# Nanobody substitutions against a hemerythrin-like protein

The target was a hemerythrin-like domain-containing protein from Rhodospirillaceae.

Target sequence: MGAWHDGMKVGIEQIDEDHRGLFSILHELDLAIHSGTFVGTEALADILCRMEAYARIHFSREEETQREVGYEGYEENRRQHTELLRTLEAFILRFRAEQVDDPRVTAETIRSFLMVWISEHIVKVDRKMRGRILPWSG

Starting nanobody, numbered sequentially: QVQLQESGGGLVQAGGSLRLSCKASGITISNSIMTWYRQAPGKERELVALISKEPTTMTVDSVKGRFTISRDNVQNTVYLEMNNLKPEDTAVYYCNALDLLTALTYWGQGTQVTVSS

This is the structural model for those sequences.
Amino acid sequence: MGAWHDGMKVGIEQIDEDHRGLFSILHELDLAIHSGTFVGTEALADILCRMEAYARIHFSREEETQREVGYEGYEENRRQHTELLRTLEAFILRFRAEQVDDPRVTAETIRSFLMVWISEHIVKVDRKMRGRILPWSG
Amino acid sequence: QVQLQESGGGLVQAGGSLRLSCKASGITISNSIMTWYRQAPGKERELVALISKEPTTMTVDSVKGRFTISRDNVQNTVYLEMNNLKPEDTAVYYCNALDLLTALTYWGQGTQVTVSS
């Protein structure tokens, strides 16, 4: 399953810690979906809310770093961040309003989407920024 | 008015291939997360493959390297190419669309895939 691993590091300690935190929340979502007892739409919405809040802080930090180093992909990255946050907000609203036909399946779909999105985003940022950012600092 | 129509299922011998199609109407698949699920008799429905807006794709470990999800935005159709099929792949395969703007989901009626040994 798509969990955090060292190959996802981008060499900036705070950003790498942010990514690790995002995967931790995704793992929590996965456990909630696949537990023997369905946790309900409010619990799923609460986890997504924490993901959205965490992602918002992380994206702000990442965008600031990208702007400081002149990363060529900054505008596209910022657009992708905005779209992801909007998507999370839409799901949170639907879960809280109980307007989801099959909430376990819907949560599984969004969890799988987020896993792929975050994994690919990290890899993409690493390839594009590697020659233009400061070396890893501990 | 959203409809997802799967096709391409059938009976195939182990090691064979099939290509499933999911044609969508009333929704634009390029603005959606499209997912293939499957359900074997007596089992829970399970996610098989996903294609996102960008696009990015994901397949679950049990089918990795054998199944490929793709889409054709002009035909508004998602495909699942299934190679090296095994009897454990026998299931009804369902197409699912998740509208990223509304967070609404839609299901097709399913197509049967049967893999004989």

All structures and changes in binding came from calculation, not from experiment.

## Step 1: T35I/E54R

In the binder, Thr35 of CDR1 grazed target Thr109, and Glu54 of CDR2 lay near the like-charged target Glu83. Computed binding went down with T35I/E54R.

Ile35 remained marginal. Arg54 hydrogen-bonded to target Gln80 and formed a salt bridge with Glu120, but approached the positive Lys124. The binder shifted, and its Leu50 and Ser52 left target Phe113, a loss that may have outweighed the polar gains.

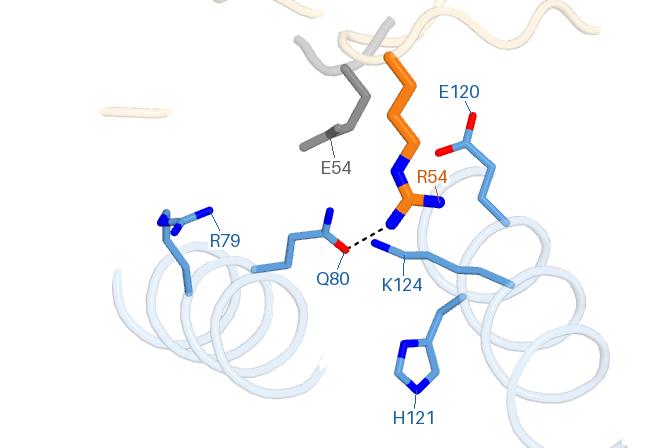
E54R near target Gln80, Glu120 and Lys124, with the old side chain gray, the new one orange and target residues blue. The close-ups each come from a single predicted structure, whose polar contacts are dashed; the text goes by what most predictions agree on, which may be fewer bonds.

## Step 2: L50W/A103W

Binder Leu50 (CDR2) rested against target Ser112 and Phe113, and Ala103 (CDR3) against target Phe91 and Arg94. Replacing both with tryptophan was strongly disfavored by the calculation.

Both kept those partners. Trp50 added target Val116 and a hydrogen bond to Ser112, while Trp103 added target Thr87 and Ala90. The contacts did not explain the result, though the large rings may have been hard to accommodate.

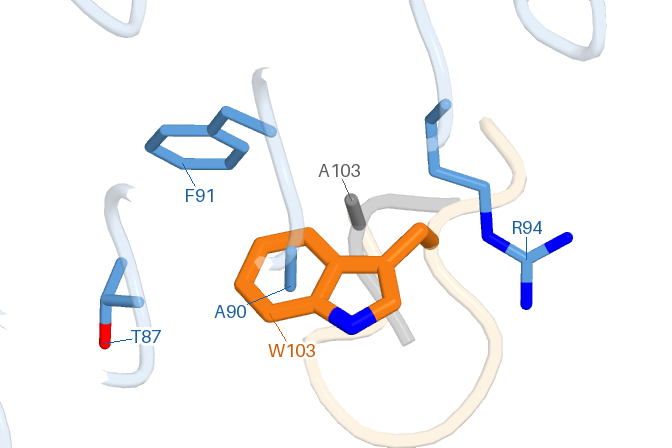
A103W with target Thr87, Ala90, Phe91 and Arg94.

## Step 3: L98F/L100D/A103P

In CDR3, Leu98 lay against target Phe91 and Thr109, Leu100 brushed target Thr87, and Ala103 met target Phe91 and Arg94. The three substitutions were predicted to be very damaging.

The binder moved. Phe98 exchanged Thr109 for Arg94, Asp100 hydrogen-bonded to Thr87, and Pro103 only skimmed the target. A new charge and a stiffer backbone may both have suited this largely nonpolar patch poorly.

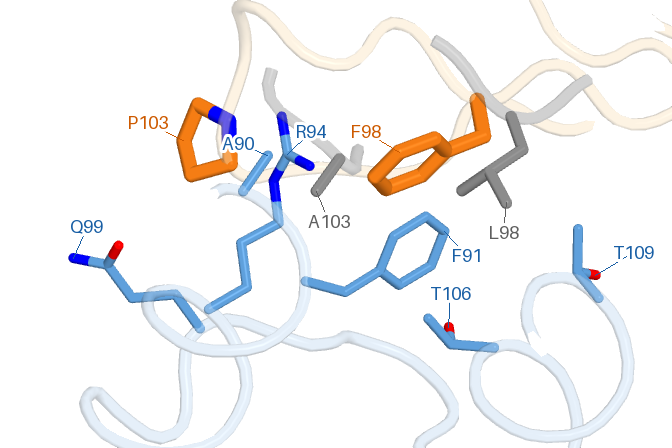
L98F and A103P with target Phe91, Arg94, Gln99 and Thr109.

## Step 4: T102S/A103G

Thr102 of CDR3 made a backbone hydrogen bond with target Arg94, and Ala103 touched target Phe91 and Arg94. The calculation favored T102S/A103G, and this design became the baseline in place of the starting nanobody.

Ser102 kept the bond, while Gly103 made little contact. Binder Leu98 gained target Thr106, which binder Thr105 left to hydrogen-bond with target Asp101. Smaller residues may have let the loop settle more comfortably, although neither substitution was tested alone.

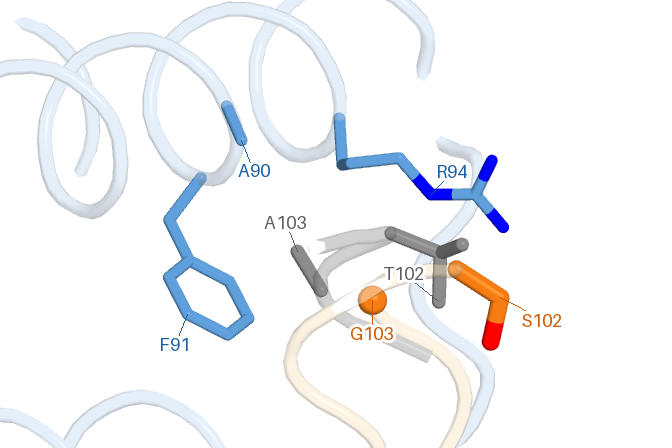
T102S and A103G beside target Ala90, Phe91 and Arg94.

## Step 5: S52M/T105E

Ser52 in CDR2 contacted target Phe113, and Thr105 in CDR3 hydrogen-bonded to target Asp101. With S52M/T105E, computed binding fell.

Met52 reached target Val116 as well as Phe113, and Glu105 hydrogen-bonded to target Thr106. However, binder Ile33 and Leu98 both lost target Thr109, and Leu98 also lost Thr106. The new contacts may not have compensated for that loosened packing.

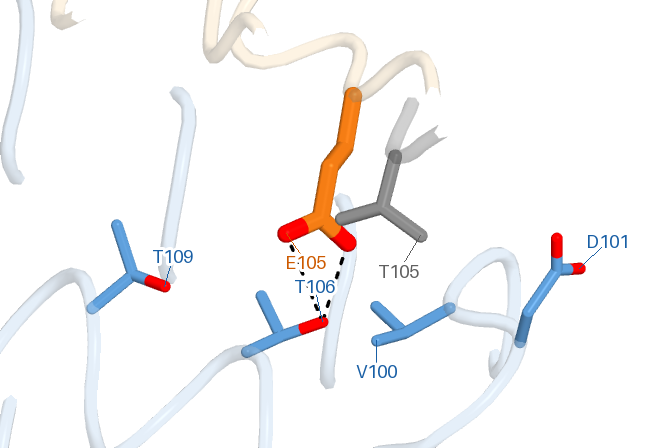
T105E near target Asp101, Thr106 and Thr109.

## Step 6: L50Y/N96K

Binder Leu50 sat against target Ser112 and Phe113, while Asn96 of CDR3 lightly touched target Val105 and Thr109. L50Y/N96K was heavily disfavored by the calculation.

The binder could not be placed reliably, so its new contacts were unknown. A bulky ring or a partly buried lysine charge could have been responsible.

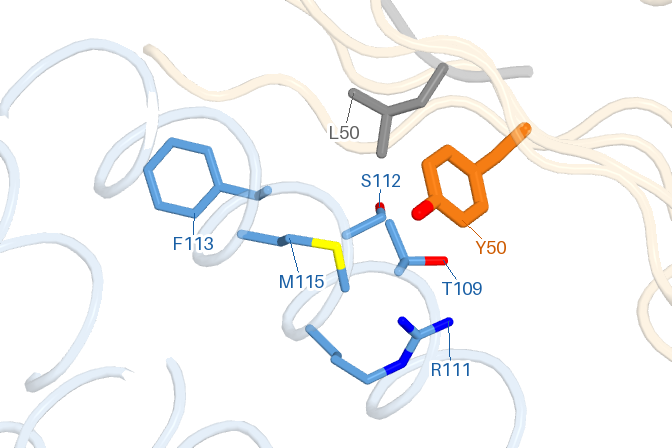
L50Y with target Thr109, Ser112 and Phe113.

## Step 7: I33R/L50I

Ile33 of CDR1 contacted target Thr109 and Phe113, and binder Leu50 met the same phenylalanine and Ser112. Computed binding dropped sharply with I33R/L50I.

Again no dependable binding orientation emerged. Arginine probably matched this nonpolar surface poorly, and isoleucine, branched closer to the backbone, may not have reproduced leucine's fit.

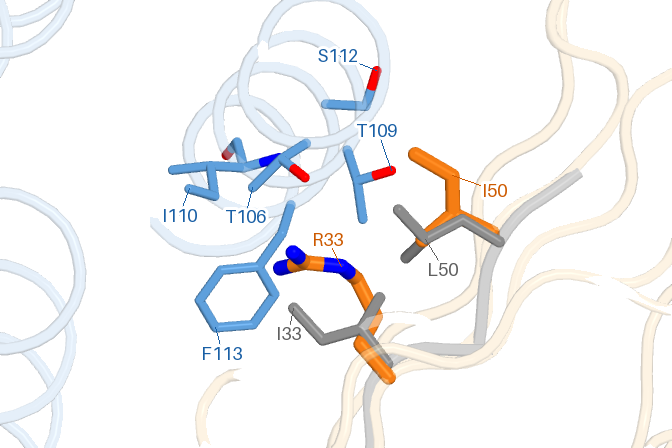
I33R and L50I laid onto the baseline's pose, near target Thr109, Ser112 and Phe113.

## Step 8: L50E/T57S/N96D

Binder Leu50 covered target Ser112 and Phe113. Thr57 (CDR2) had only glancing contact with target Val116, as did Asn96 (CDR3) with target Val105 and Thr109. This combination was predicted to be severely damaging.

The model of the complex was too uncertain to interpret. Burying carboxylates without positive partners is costly, which offered a plausible reason.

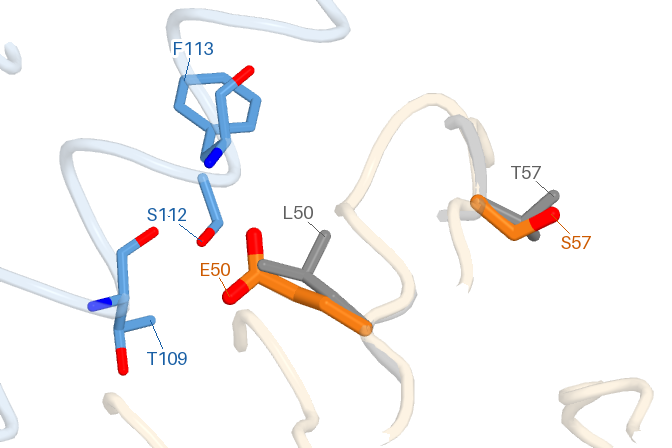
L50E and T57S superimposed on the baseline's pose, with target Thr109, Ser112 and Phe113.

## Step 9: S52E/K53N/L98N

In CDR2, Ser52 touched target Phe113 and Lys53 formed a salt bridge with target Glu83. In CDR3, Leu98 spanned target Phe91, Thr106 and Thr109. Computed binding went far down after these substitutions.

Glu52 kept Phe113 but brought negative charge near Glu83, just as Asn53 gave up the salt bridge. Asn98 retained only Phe91. Poorer charge matching and lost packing probably both contributed.

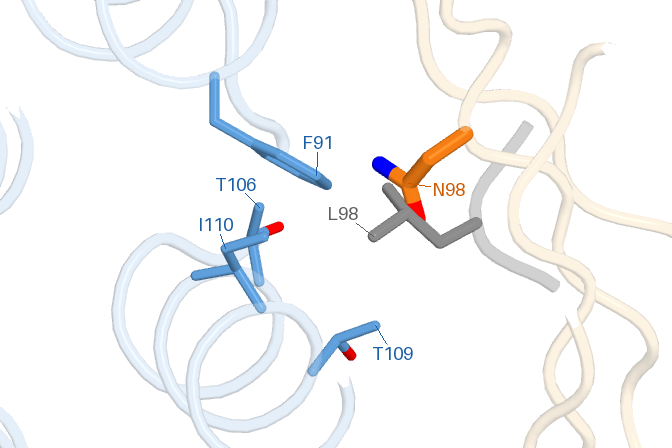
L98N among target Phe91, Thr106, Thr109 and Ile110.

## Step 10: L50T/S102Q

Binder Leu50 leaned on target Ser112 and Phe113, and Ser102 in CDR3 had its backbone hydrogen bond with target Arg94. The calculation strongly disfavored L50T/S102Q.

Gln102 preserved that bond, but Thr50 had no consistent partner, and binder Thr105 lost its bond to target Asp101. Threonine was probably too short to replace leucine.

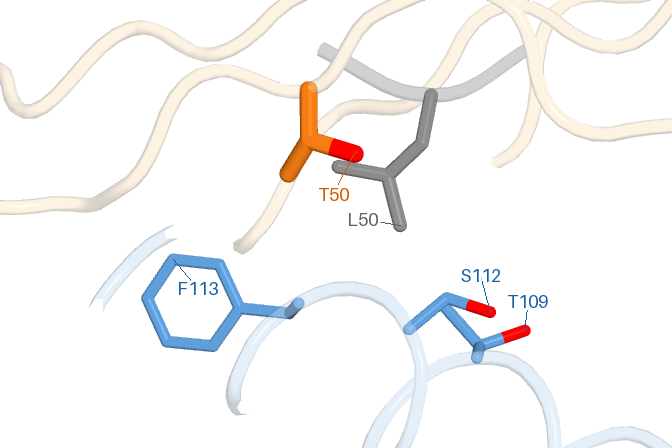
L50T opposite target Thr109, Ser112 and Phe113.

## Step 11: S52M/L100M/G103E

Binder Ser52 met target Phe113. In CDR3, Leu100 skimmed target Thr87 and Phe91, and Gly103 skimmed target Phe91 and Arg94. Together, the substitutions were predicted to be highly damaging.

No trustworthy arrangement of the complex was found. Glutamate at 103 may have crowded Phe91 or restricted the loop, but its effect could not be separated from that of the methionines.

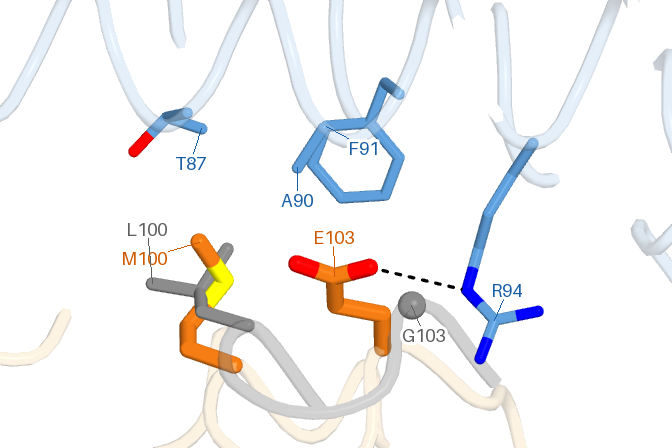
L100M and G103E with target Thr87, Ala90, Phe91 and Arg94.

## Step 12: L50W/S102R/G103R

Binder Leu50 contacted target Ser112 and Phe113, while Ser102 and Gly103 bordered target Arg94, the serine through a backbone hydrogen bond. Computed binding declined with this set.

Trp50 again reached Val116 and hydrogen-bonded to Ser112. Arg102 had no stable contact, while Arg103 touched target Ala90 and took over the backbone bond with Arg94. Binder Ile33, Thr56 and Leu98 each lost packing, suggesting that the larger residues disturbed the surrounding fit.

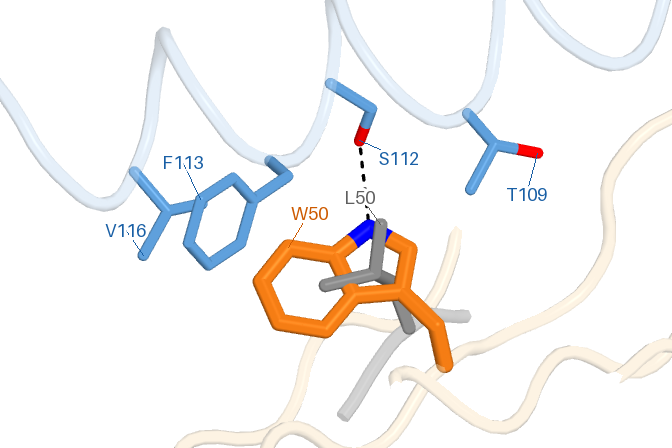
L50W against target Ser112, Phe113 and Val116.

## Step 13: L100M/T105E

In CDR3, Leu100 only brushed target Thr87 and Phe91, and Thr105 hydrogen-bonded to target Asp101. L100M/T105E was predicted to be advantageous and was carried into the new baseline.

Met100 lay against target Thr87 and Phe113, with a backbone hydrogen bond to Thr87. Glu105 bonded to target Thr106, and binder Thr56 to target Glu120. Binder Ile33 again lost target Thr109, but Leu98 kept it.

Step 5 had paired T105E with S52M on the same baseline, so L100M was the better partner here. Its flexible, nonpolar side chain probably helped by bridging two target helices.

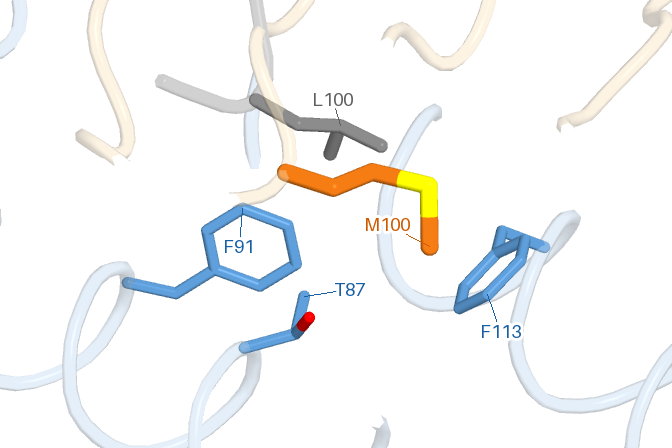
L100M with target Thr87, Phe91 and Phe113.

## Step 14: M100Y/L104R

Met100 of CDR3 linked target Thr87 and Phe113, and Leu104 in the same loop rested on target Arg94. Computed binding went down steeply with M100Y/L104R.

Tyr100 still touched Thr87 but lost Phe113 and the backbone hydrogen bond. Arg104 put a positive charge beside Arg94. The broken bridge and the repulsion were both likely costs.

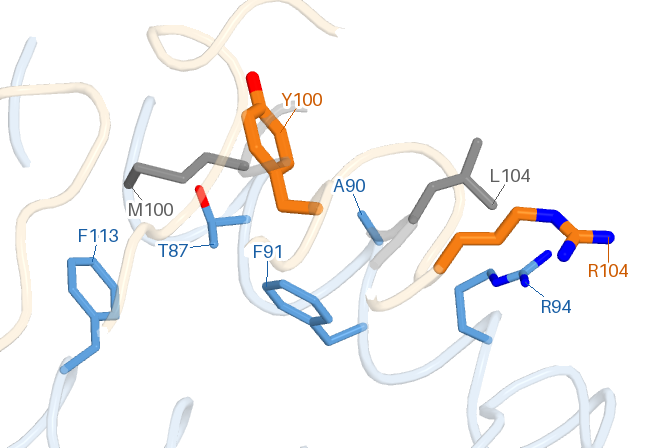
M100Y and L104R near target Thr87, Arg94 and Phe113.

## Step 15: S52M/T56S/D99E

In CDR2, Ser52 touched target Phe113, while Thr56 contacted target Val116 and hydrogen-bonded to target Glu120. Asp99 in CDR3 grazed target Phe91. These substitutions were favored by the calculation and joined the baseline.

Met52 extended across target Phe113, Val116 and Trp117. Ser56 still touched Glu120 without the hydrogen bond, and Glu99 stayed peripheral. Binder Met100 and Leu101 gained target Glu83, although Met100 lost its backbone bond.

Broader hydrophobic coverage may have helped. Yet S52M had also appeared in the disfavored steps 5 and 11, so any benefit seemed to depend on its neighbors.

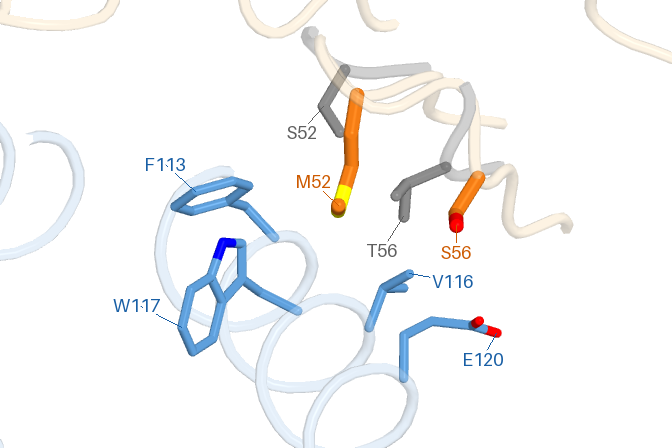
S52M and T56S with target Phe113, Val116, Trp117 and Glu120.

## The final design

The best design came from step 15 and carried S52M/T56S/D99E/L100M/T102S/A103G/T105E. Its computed binding was far above that of the starting nanobody, and its interface was modelled with confidence.

Final sequence: QVQLQESGGGLVQAGGSLRLSCKASGITISNSIMTWYRQAPGKERELVALIMKEPSTMTVDSVKGRFTISRDNVQNTVYLEMNNLKPEDTAVYYCNALEMLSGLEYWGQGTQVTVSS

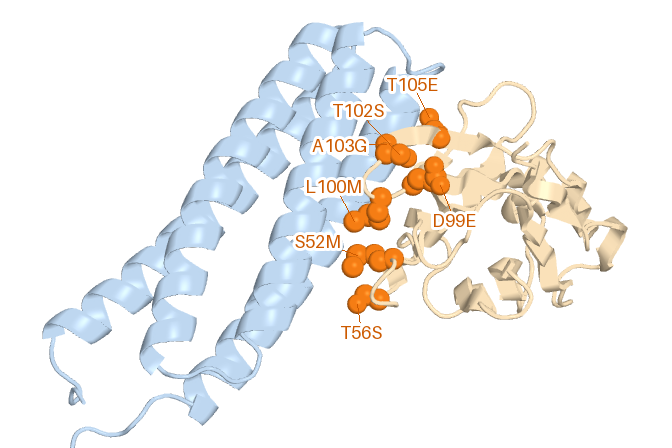
The whole final complex, with the target pale blue, the binder pale orange and side chains that differ from the start as orange spheres.

## What the predictions favored

The predictions favored nonpolar side chains around target Phe113, supplied by binder Ile33, Leu50, Met52 and Met100, with Met52 and Met58 covering target Val116. Binder Leu98 joined target Phe91 to Thr109, while framework Tyr37, Leu47 and Trp107 met the stretch from target Val105 to Thr109. Every design that replaced Leu50 or Leu98 was disfavored, though always alongside other substitutions.

Near target Arg94, the favored designs had small residues at binder positions 102 and 103 and kept leucine at 104. At the edges, binder Lys53 paired with target Glu83, Glu54 with target Arg79, and Glu105 hydrogen-bonded to target Thr106.

The calculations argued against bulk at binder position 103, aromatic rings at 50, 98 or 100, charges on the nonpolar center, and arginine at 104 facing target Arg94. Extra contacts alone did not ensure better predicted binding, and they often came at the expense of existing packing.